# Fitting a nanobody to a UPF0236 family protein

How can a nanobody grip a surface that is part grease and part charge? On this target, a UPF0236 family transposase-like protein from Veillonella sp. VA139, helices presented phenylalanine, leucine and methionine among acidic residues, with a lysine on a nearby strand. Covering nonpolar groups is generally favorable, but taking water from a charge carries a cost.

Target sequence: MELILQQAADCCTDFFNFSENKIFNNEEMYSFFHLMEDFSTLINGMAIMMLEGYFSKLDNQLYELIKQEKRYHVQEKGRERTITTQWGEVKIARRYYKDKVTGEYVYLLDALLELPSHKRIEPYCASEIIRHATS

Starting nanobody: DVQLVESGGGVVQPGGSLRLSCVASGYTFHFLDMGWYRQAPGKEREKVAHIDLFGNTDYADSAKGRFTISRDESKNTVYLQMNSLRPEDTAAYYCRADDRATGATYWGQGTLVTVSS

This is the structural model for those sequences.
């Protein structure tokens, strides 16, 4: 999380330097419209970067919470899924598990966040993860 | 817009090493996933190595153990260290960037690597 916050600050600093140079050095026309477009690009990029980092953190925290249970076995790490958001496409890389109780395969992070899926994840399974993590 | 400028190509003997560099312009380099691709004459362009916003790397089987992709601290420059070069590594090497803020893909103009005695 600290690395993501520092990256966000660096992005802002570089944007201000870029835009000030465009405004004051005048090799090209740089209007308020151009500034708003570039600011929108900055905001969208920062949102995507922060969300992807945050989901990676959540996936690791979820694993740390449930690994002592012996119920869920990690089949694959870093299985990617792309989600369209108002800021753009966000890539989520998360663990793929086998549930030893049901015999089914599941993305526990997707269940916790109620993300749409090809396979329905039982709501009880997601609720059980939350209750166990908070006890 | 993002501009990508590659450098570091050349002629080298088998077993030799080269380091390729790719410099990205603009402020959006913070949002770039970057990689190296190559294209030998008569072949399709293929991925060699990839590095994402968080420094995670991925390599083609042909590159594993010999090539290393890295990104400098400022994040606007990506390197490909190529060791133990072979004649089949002879190709034009292209830097690619995928801008996560805009969805755009950018390519450099390429740098030529020739491995021959």
């Amino acid at each position: 999380m600290e690395l993501i916050l520092q990256q966000a600050a660096d992005c802002c600093t570089d944007f201000f330097n870029f835009s000030e140079n465009k405004i004051f050095n005048n090799e090209e026309m740089y209007s308020f419209f151009h500034l708003m477009e570039d600011f929108s690009t900055l905001i969208n990029g920062m949102a995507i970067m922060m969300l992807e980092g945050y989901f990676s953190k959540l996936d690791n925290q979820l694993y740390e919470l449930i690994k002592q249970e012996k119920r869920y076995h990690v089949q694959e790490k870093g299985r990617e899924r792309t989600i369209t958001t108002q800021w753009g496409e966000v890539k989520i890389a998360r663990r793929y598990y086998k549930d030893k109780v049901t015999g089914e395969y599941v993305y526990l992070l997707d269940a916790l966040l109620e993300l749409p899926s090809h396979k329905r994840i039982e709501p009880y399974c997601a609720s059980e993860i939350i209750r166990h993590a908070t006890s | 817009d993002v501009q990508l400028v590659e450098s570091g190509g050349g002629v080298v003997q088998p077993g030799g090493s080269l380091r390729l560099s790719c410099v990205a312009s603009g402020y959006t380099f913070h949002f770039l996933d970057m990689g190296w691709y190559r294209q030998a004459p008569g072949k399709e362009r293929e991925k060699v190595a990839h590095i994402d916003l968080f420094g995670n790397t991925d390599y083609a089987d042909s590159a594993k153990g010999r090539f290393t992709i890295s990104r400098d601290e400022s994040k606007n420059t990506v390197y490909l260290q190529m060791n133990s070069l072979r004649p089949e590594d002879t190709a034009a090497y292209y830097c690619r960037a995928d801008d996560r803020a805009t969805g755009a893909t950018y390519w450099g103009q390429g740098t030529l690597v020739t491995v021959s005695s």

Numbering is sequential along each chain, not by an antibody scheme. All structures and effects came from a predictive model, and no binding was measured. Each variant was built on and compared with the reference, the best design up to then.

## F31I

Predicted affinity for the F31I variant went down sharply. In the binder's CDR1, F31 had rested against target C11, L42, G45 and M46. With isoleucine, the complex could not be modelled reliably. A shorter, branched side chain may have been a poor substitute for a flat ring lying over glycine.

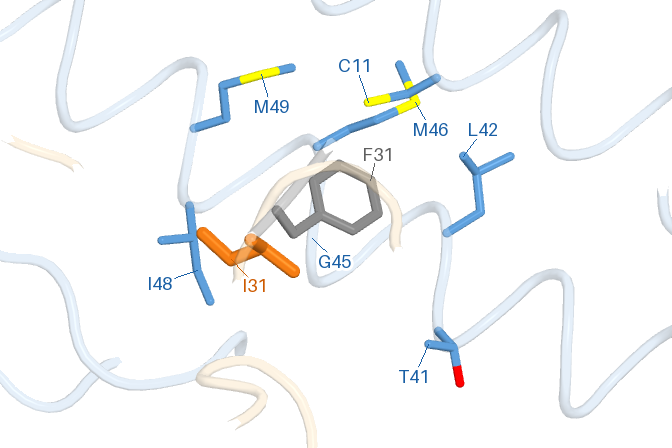
F31I beside target C11, L42, G45 and M46, with the old side chain gray, the new one orange and target residues blue. Each close-up shows one of several predicted models, with close polar atoms joined by dashes; some don't hold up in repeat predictions, and the text doesn't count them.

## F29L, R100F and T102Y

It seemed that F29L, R100F and T102Y together left predicted affinity far lower. Binder F29 and T102 had only grazed the target, but R100, in CDR3, had formed a salt bridge with target E52 and a hydrogen bond to the backbone of target E89. Phenylalanine can do neither, making it a suspect, though no dependable pose emerged and the replacements were not separated.

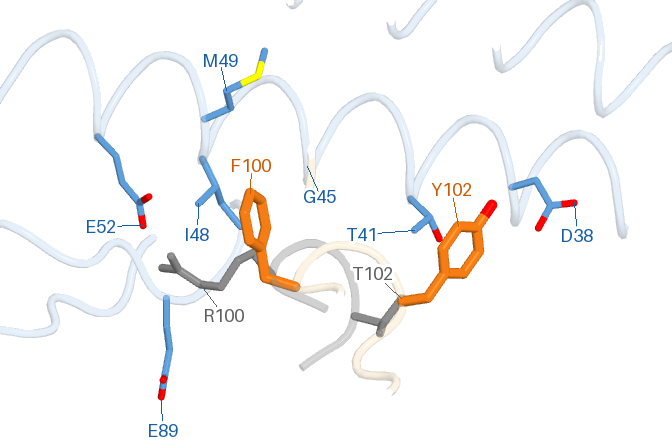
R100F and T102Y near target T41, I48, E52 and E89.

## F31L

When F31L was introduced, predicted binding weakened. The model gave no trustworthy arrangement for this variant. Like isoleucine, leucine is nonpolar, so the pocket around target L42 and M46 apparently needed the ring's shape as well as its greasiness.

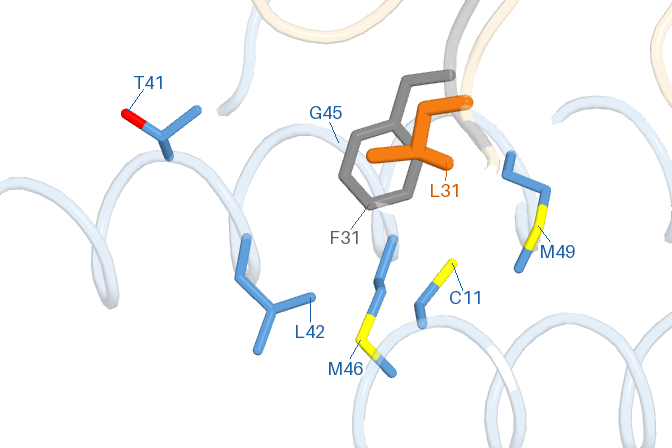
F31L among target C11, L42, G45 and M46.

## F29Q and A101G

Next, F29Q and A101G were examined, and predicted binding was greatly diminished. Binder F29 had brushed target D14, while A101 had lightly touched target T41, N44, G45 and I48. Such faint contacts did not explain the loss, and the variant's pose was uncertain. Either replacement might have unsettled its loop.

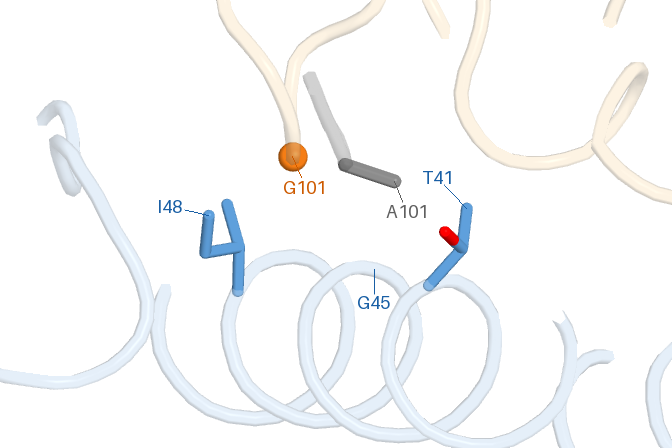
A101G beside target T41, G45 and I48.

## Y27F

Against the reference, the Y27F variant won on predicted affinity and was carried forward. In CDR1, tyrosine had nestled against target F15, F18, D38, T41 and L42, with a hydrogen bond to the D38 backbone. Phenylalanine lost that bond but kept the packing, suggesting that this largely nonpolar pocket gained little from a hydroxyl. Elsewhere, binder L53 reached target M49, and binder R100 left target I48.

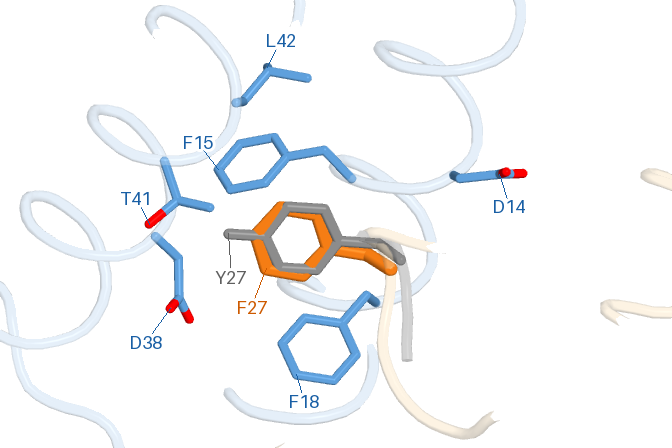
Y27F among target F15, F18, D38, T41 and L42.

## H30W, F31I and R100K

Predicted affinity for the H30W, F31I and R100K variant fell steeply, and no credible pose was found. Binder H30 had lain against target D10 and C11 and hydrogen-bonded to D14, a role that bulky tryptophan might not fill. However, F31I alone had already caused a large loss, so little could be inferred about its companions.

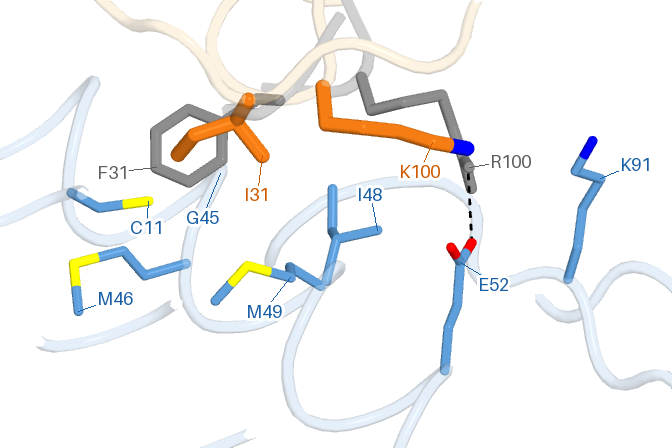
F31I and R100K near target C11, M46, E52 and K91.

## R100E

R100E appeared to leave predicted affinity much lower. Arginine had paired with target E52, despite the like charge of target K91 nearby. Glutamate reversed this, pairing with K91 while facing the negative E52, and it lost the bond to the target's E89 backbone. That main-chain carbonyl and E52 probably both called for a positively charged hydrogen-bond donor.

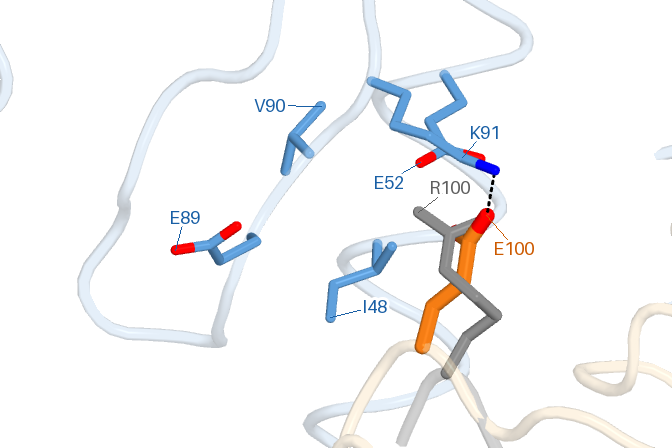
R100E beside target E52, E89 and K91.

## F27L and F31Y

With F27L and F31Y introduced, predicted binding weakened severely. Both CDR1 phenylalanines had leaned on target L42, and the altered binder could not be placed with confidence. Leucine removed one ring, while tyrosine may have pushed a hydroxyl into nonpolar surroundings. Their separate costs were unresolved.

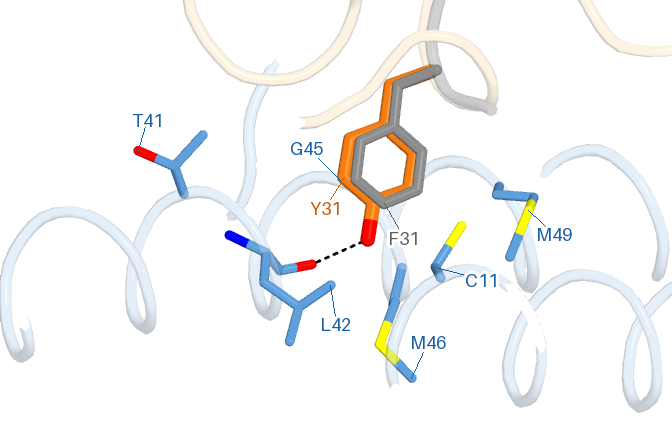
F31Y among target C11, L42, G45 and M46.

## L53M, F54I and A104K

Here L53M, F54I and A104K were examined. Predicted binding was enhanced, and all three entered the reference. In CDR2, methionine kept leucine's contact with target M49 and added I48, perhaps because its flexible chain could follow the nonpolar helix surface. Isoleucine gave up phenylalanine's steady contacts with target M49, E52 and G53, and CDR3 position 104 had none before or after. No single replacement could be credited.

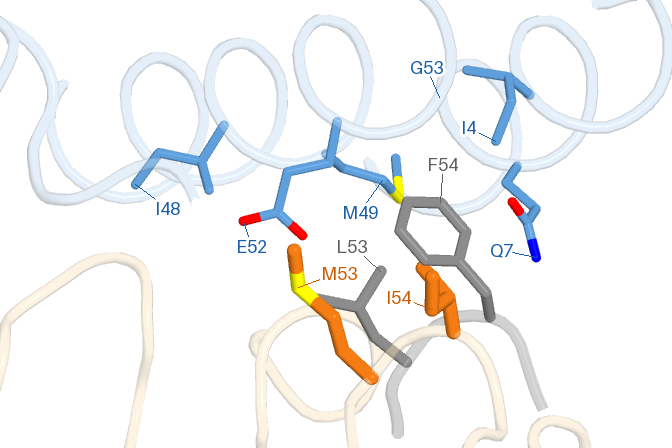
L53M and F54I near target I48, M49, E52 and G53.

## T28V

The T28V variant lost to the reference on predicted affinity. Both side chains at this CDR1 position only skimmed target T41, so the contacts offered no explanation. Threonine's hydroxyl may have suited an exposed spot better than a methyl group did.

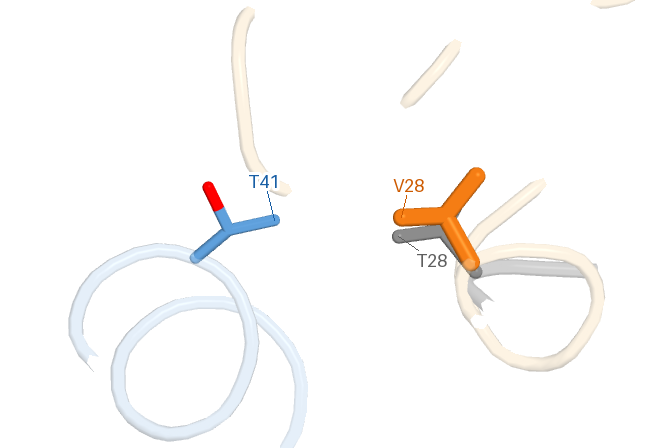
T28V beside target T41.

## F27L

Predicted affinity for the F27L variant went down. Leucine still touched target F15, F18 and D38 but no longer reached T41 or L42. It apparently filled only part of the pocket that the ring had spanned, and a new contact between binder I54 and target I4 did not compensate.

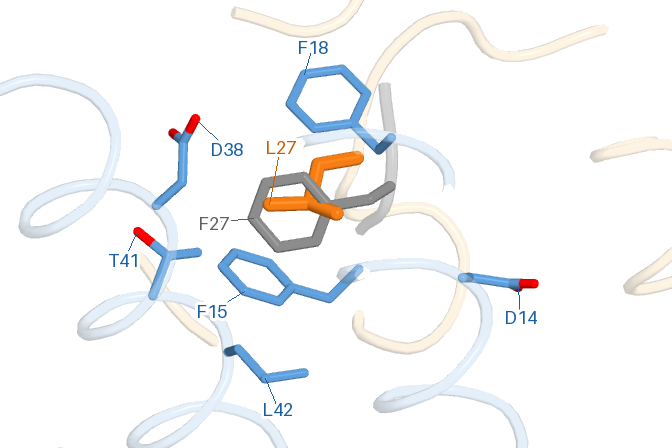
F27L among target F15, F18, D38, T41 and L42.

## M53F and T102R

Together, M53F and T102R seemed to leave predicted affinity lower. Phenylalanine kept methionine's partners, target I48 and M49, and arginine added a hydrogen bond to the existing contact with target T41. Yet binder F31 lost target M46 and picked up T41. The bulkier side chains may have shifted the fit, though neither was tested alone.

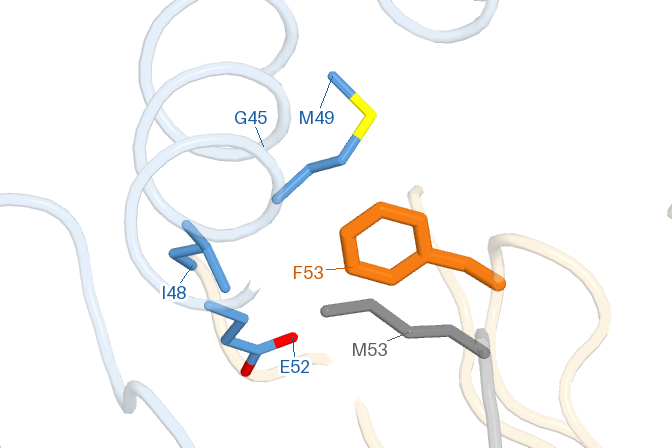
M53F near target G45, I48, M49 and E52.

## D52P and D99L

When D52P and D99L were introduced, predicted binding improved, and the reference took on both. Binder D52, in CDR2, had sat near the like charge of target E80, whereas proline just brushed target K91. In CDR3, leucine lightly touched target T41, where aspartate had made no lasting contact.

Binder I54, R100 and A101 gained contacts with target M49, I48 and N44, respectively, although binder D33 lost its salt bridge to target K91. Shedding negative charge beside an acidic target plausibly helped, but the contributions were not separated.

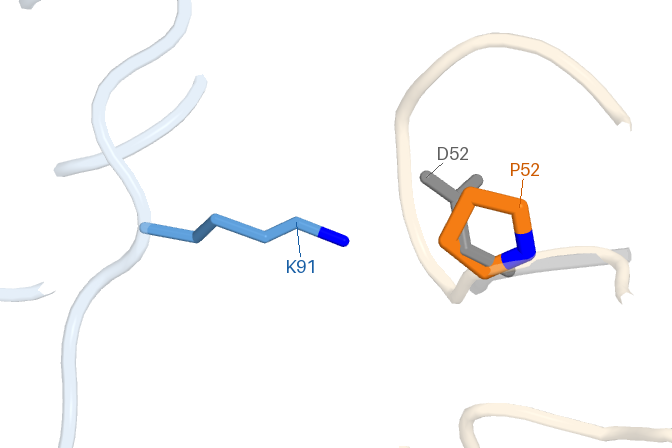
D52P beside target K91.

## N56D, R100K and T102V

N56D, R100K and T102V were examined together, and predicted binding was strongly diminished. No reliable pose resulted. Binder N56, in CDR2, had made no stable contact, while R100 had engaged target E52 and E89, and T102 had touched target T41. The added negative charge or lysine's shorter reach could have been responsible.

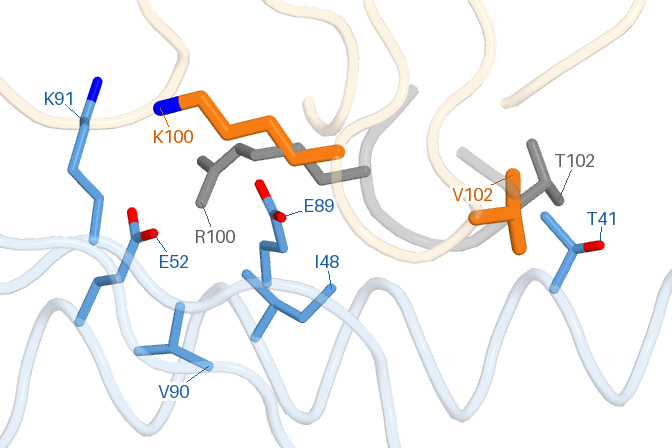
R100K and T102V near target T41, E52 and E89, with the variant laid onto the earlier design's pose.

## M34V, R100K and T102V

Against the reference, the M34V, R100K and T102V variant roughly tied on predicted affinity and was not adopted. Lysine preserved the salt bridge to target E52 but lost the E89 backbone bond, while binder A101 gained a backbone hydrogen bond to target N44. V102 still touched target T41, and CDR1 position 34 stayed out of steady contact. Because the previous variant shared two of these replacements, suspicion there shifted to N56D, although M34V might have compensated here.

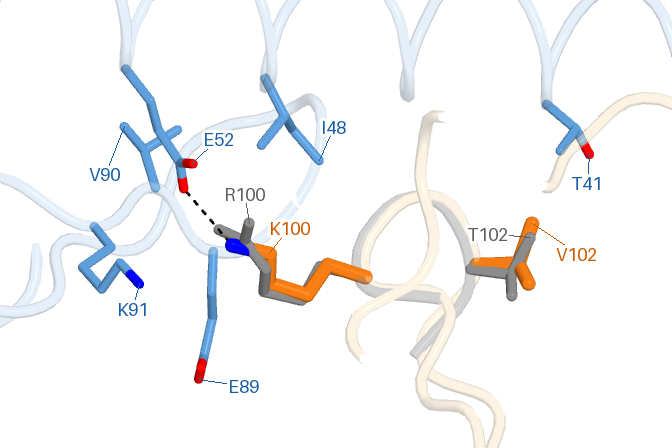
R100K and T102V near target T41, I48, E52 and E89.

## F27Y, I54Y and L99D

Predicted affinity for the F27Y, I54Y and L99D variant dropped sharply. Binder Y27 kept its packing and formed hydrogen bonds to target D38. Binder Y54 traded target I4 and M49 for E52, G53 and S56, and binder D99 lost touch with target T41. The salt bridge from binder D33 to target K91 also returned. The added polar bonds apparently did not offset the combined changes.

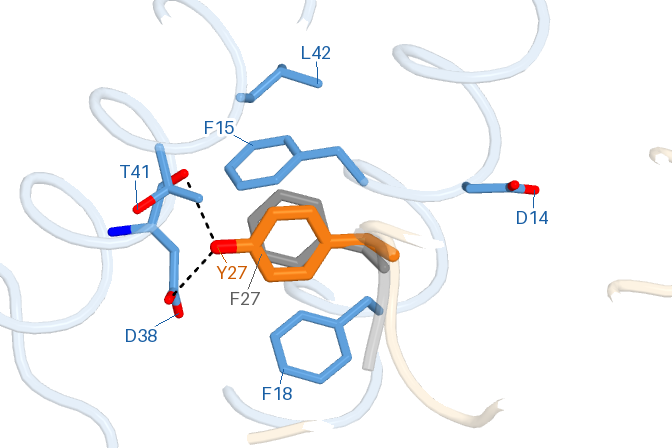
F27Y among target D14, F15, F18, D38 and L42.

## The final design

The best design combined Y27F, D52P, L53M, F54I, D99L and A104K. Its predicted binding was far better than that of the starting nanobody, with moderate confidence in the modelled interface.

Final nanobody: DVQLVESGGGVVQPGGSLRLSCVASGFTFHFLDMGWYRQAPGKEREKVAHIPMIGNTDYADSAKGRFTISRDESKNTVYLQMNSLRPEDTAAYYCRADLRATGKTYWGQGTLVTVSS

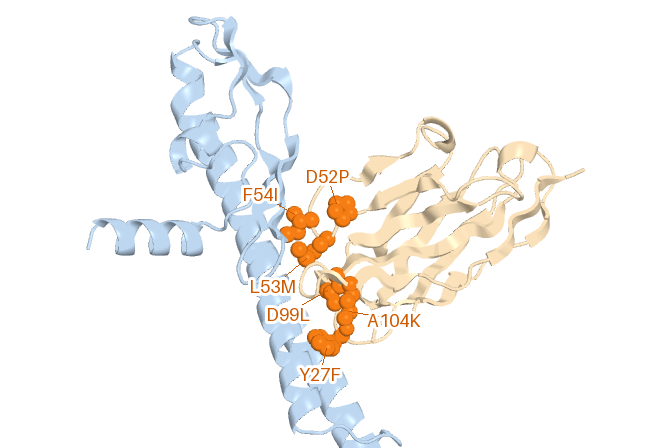
The final complex, with the target pale blue, the binder pale orange and side chains differing from the start as orange spheres.

## What the target wanted

The predictions favored phenylalanine at binder positions 27 and 31, covering target F15, F18, L42 and M46, with binder H30 between them bonding to target D14. At binder position 100, they favored a positive charge facing target E52. Arginine also bonded to the neighboring strand, though lysine was tolerated in one combination.

With less certainty, because these replacements came in groups, they favored nonpolar side chains at binder positions 53 and 54 over target I4, I48 and M49, and uncharged ones at 52 and 99. They argued against exchanging either CDR1 ring for an aliphatic side chain, placing valine at 28, or adding acidic residues, most clearly at 100. An extra hydrogen bond or salt bridge was no guarantee of better predicted binding.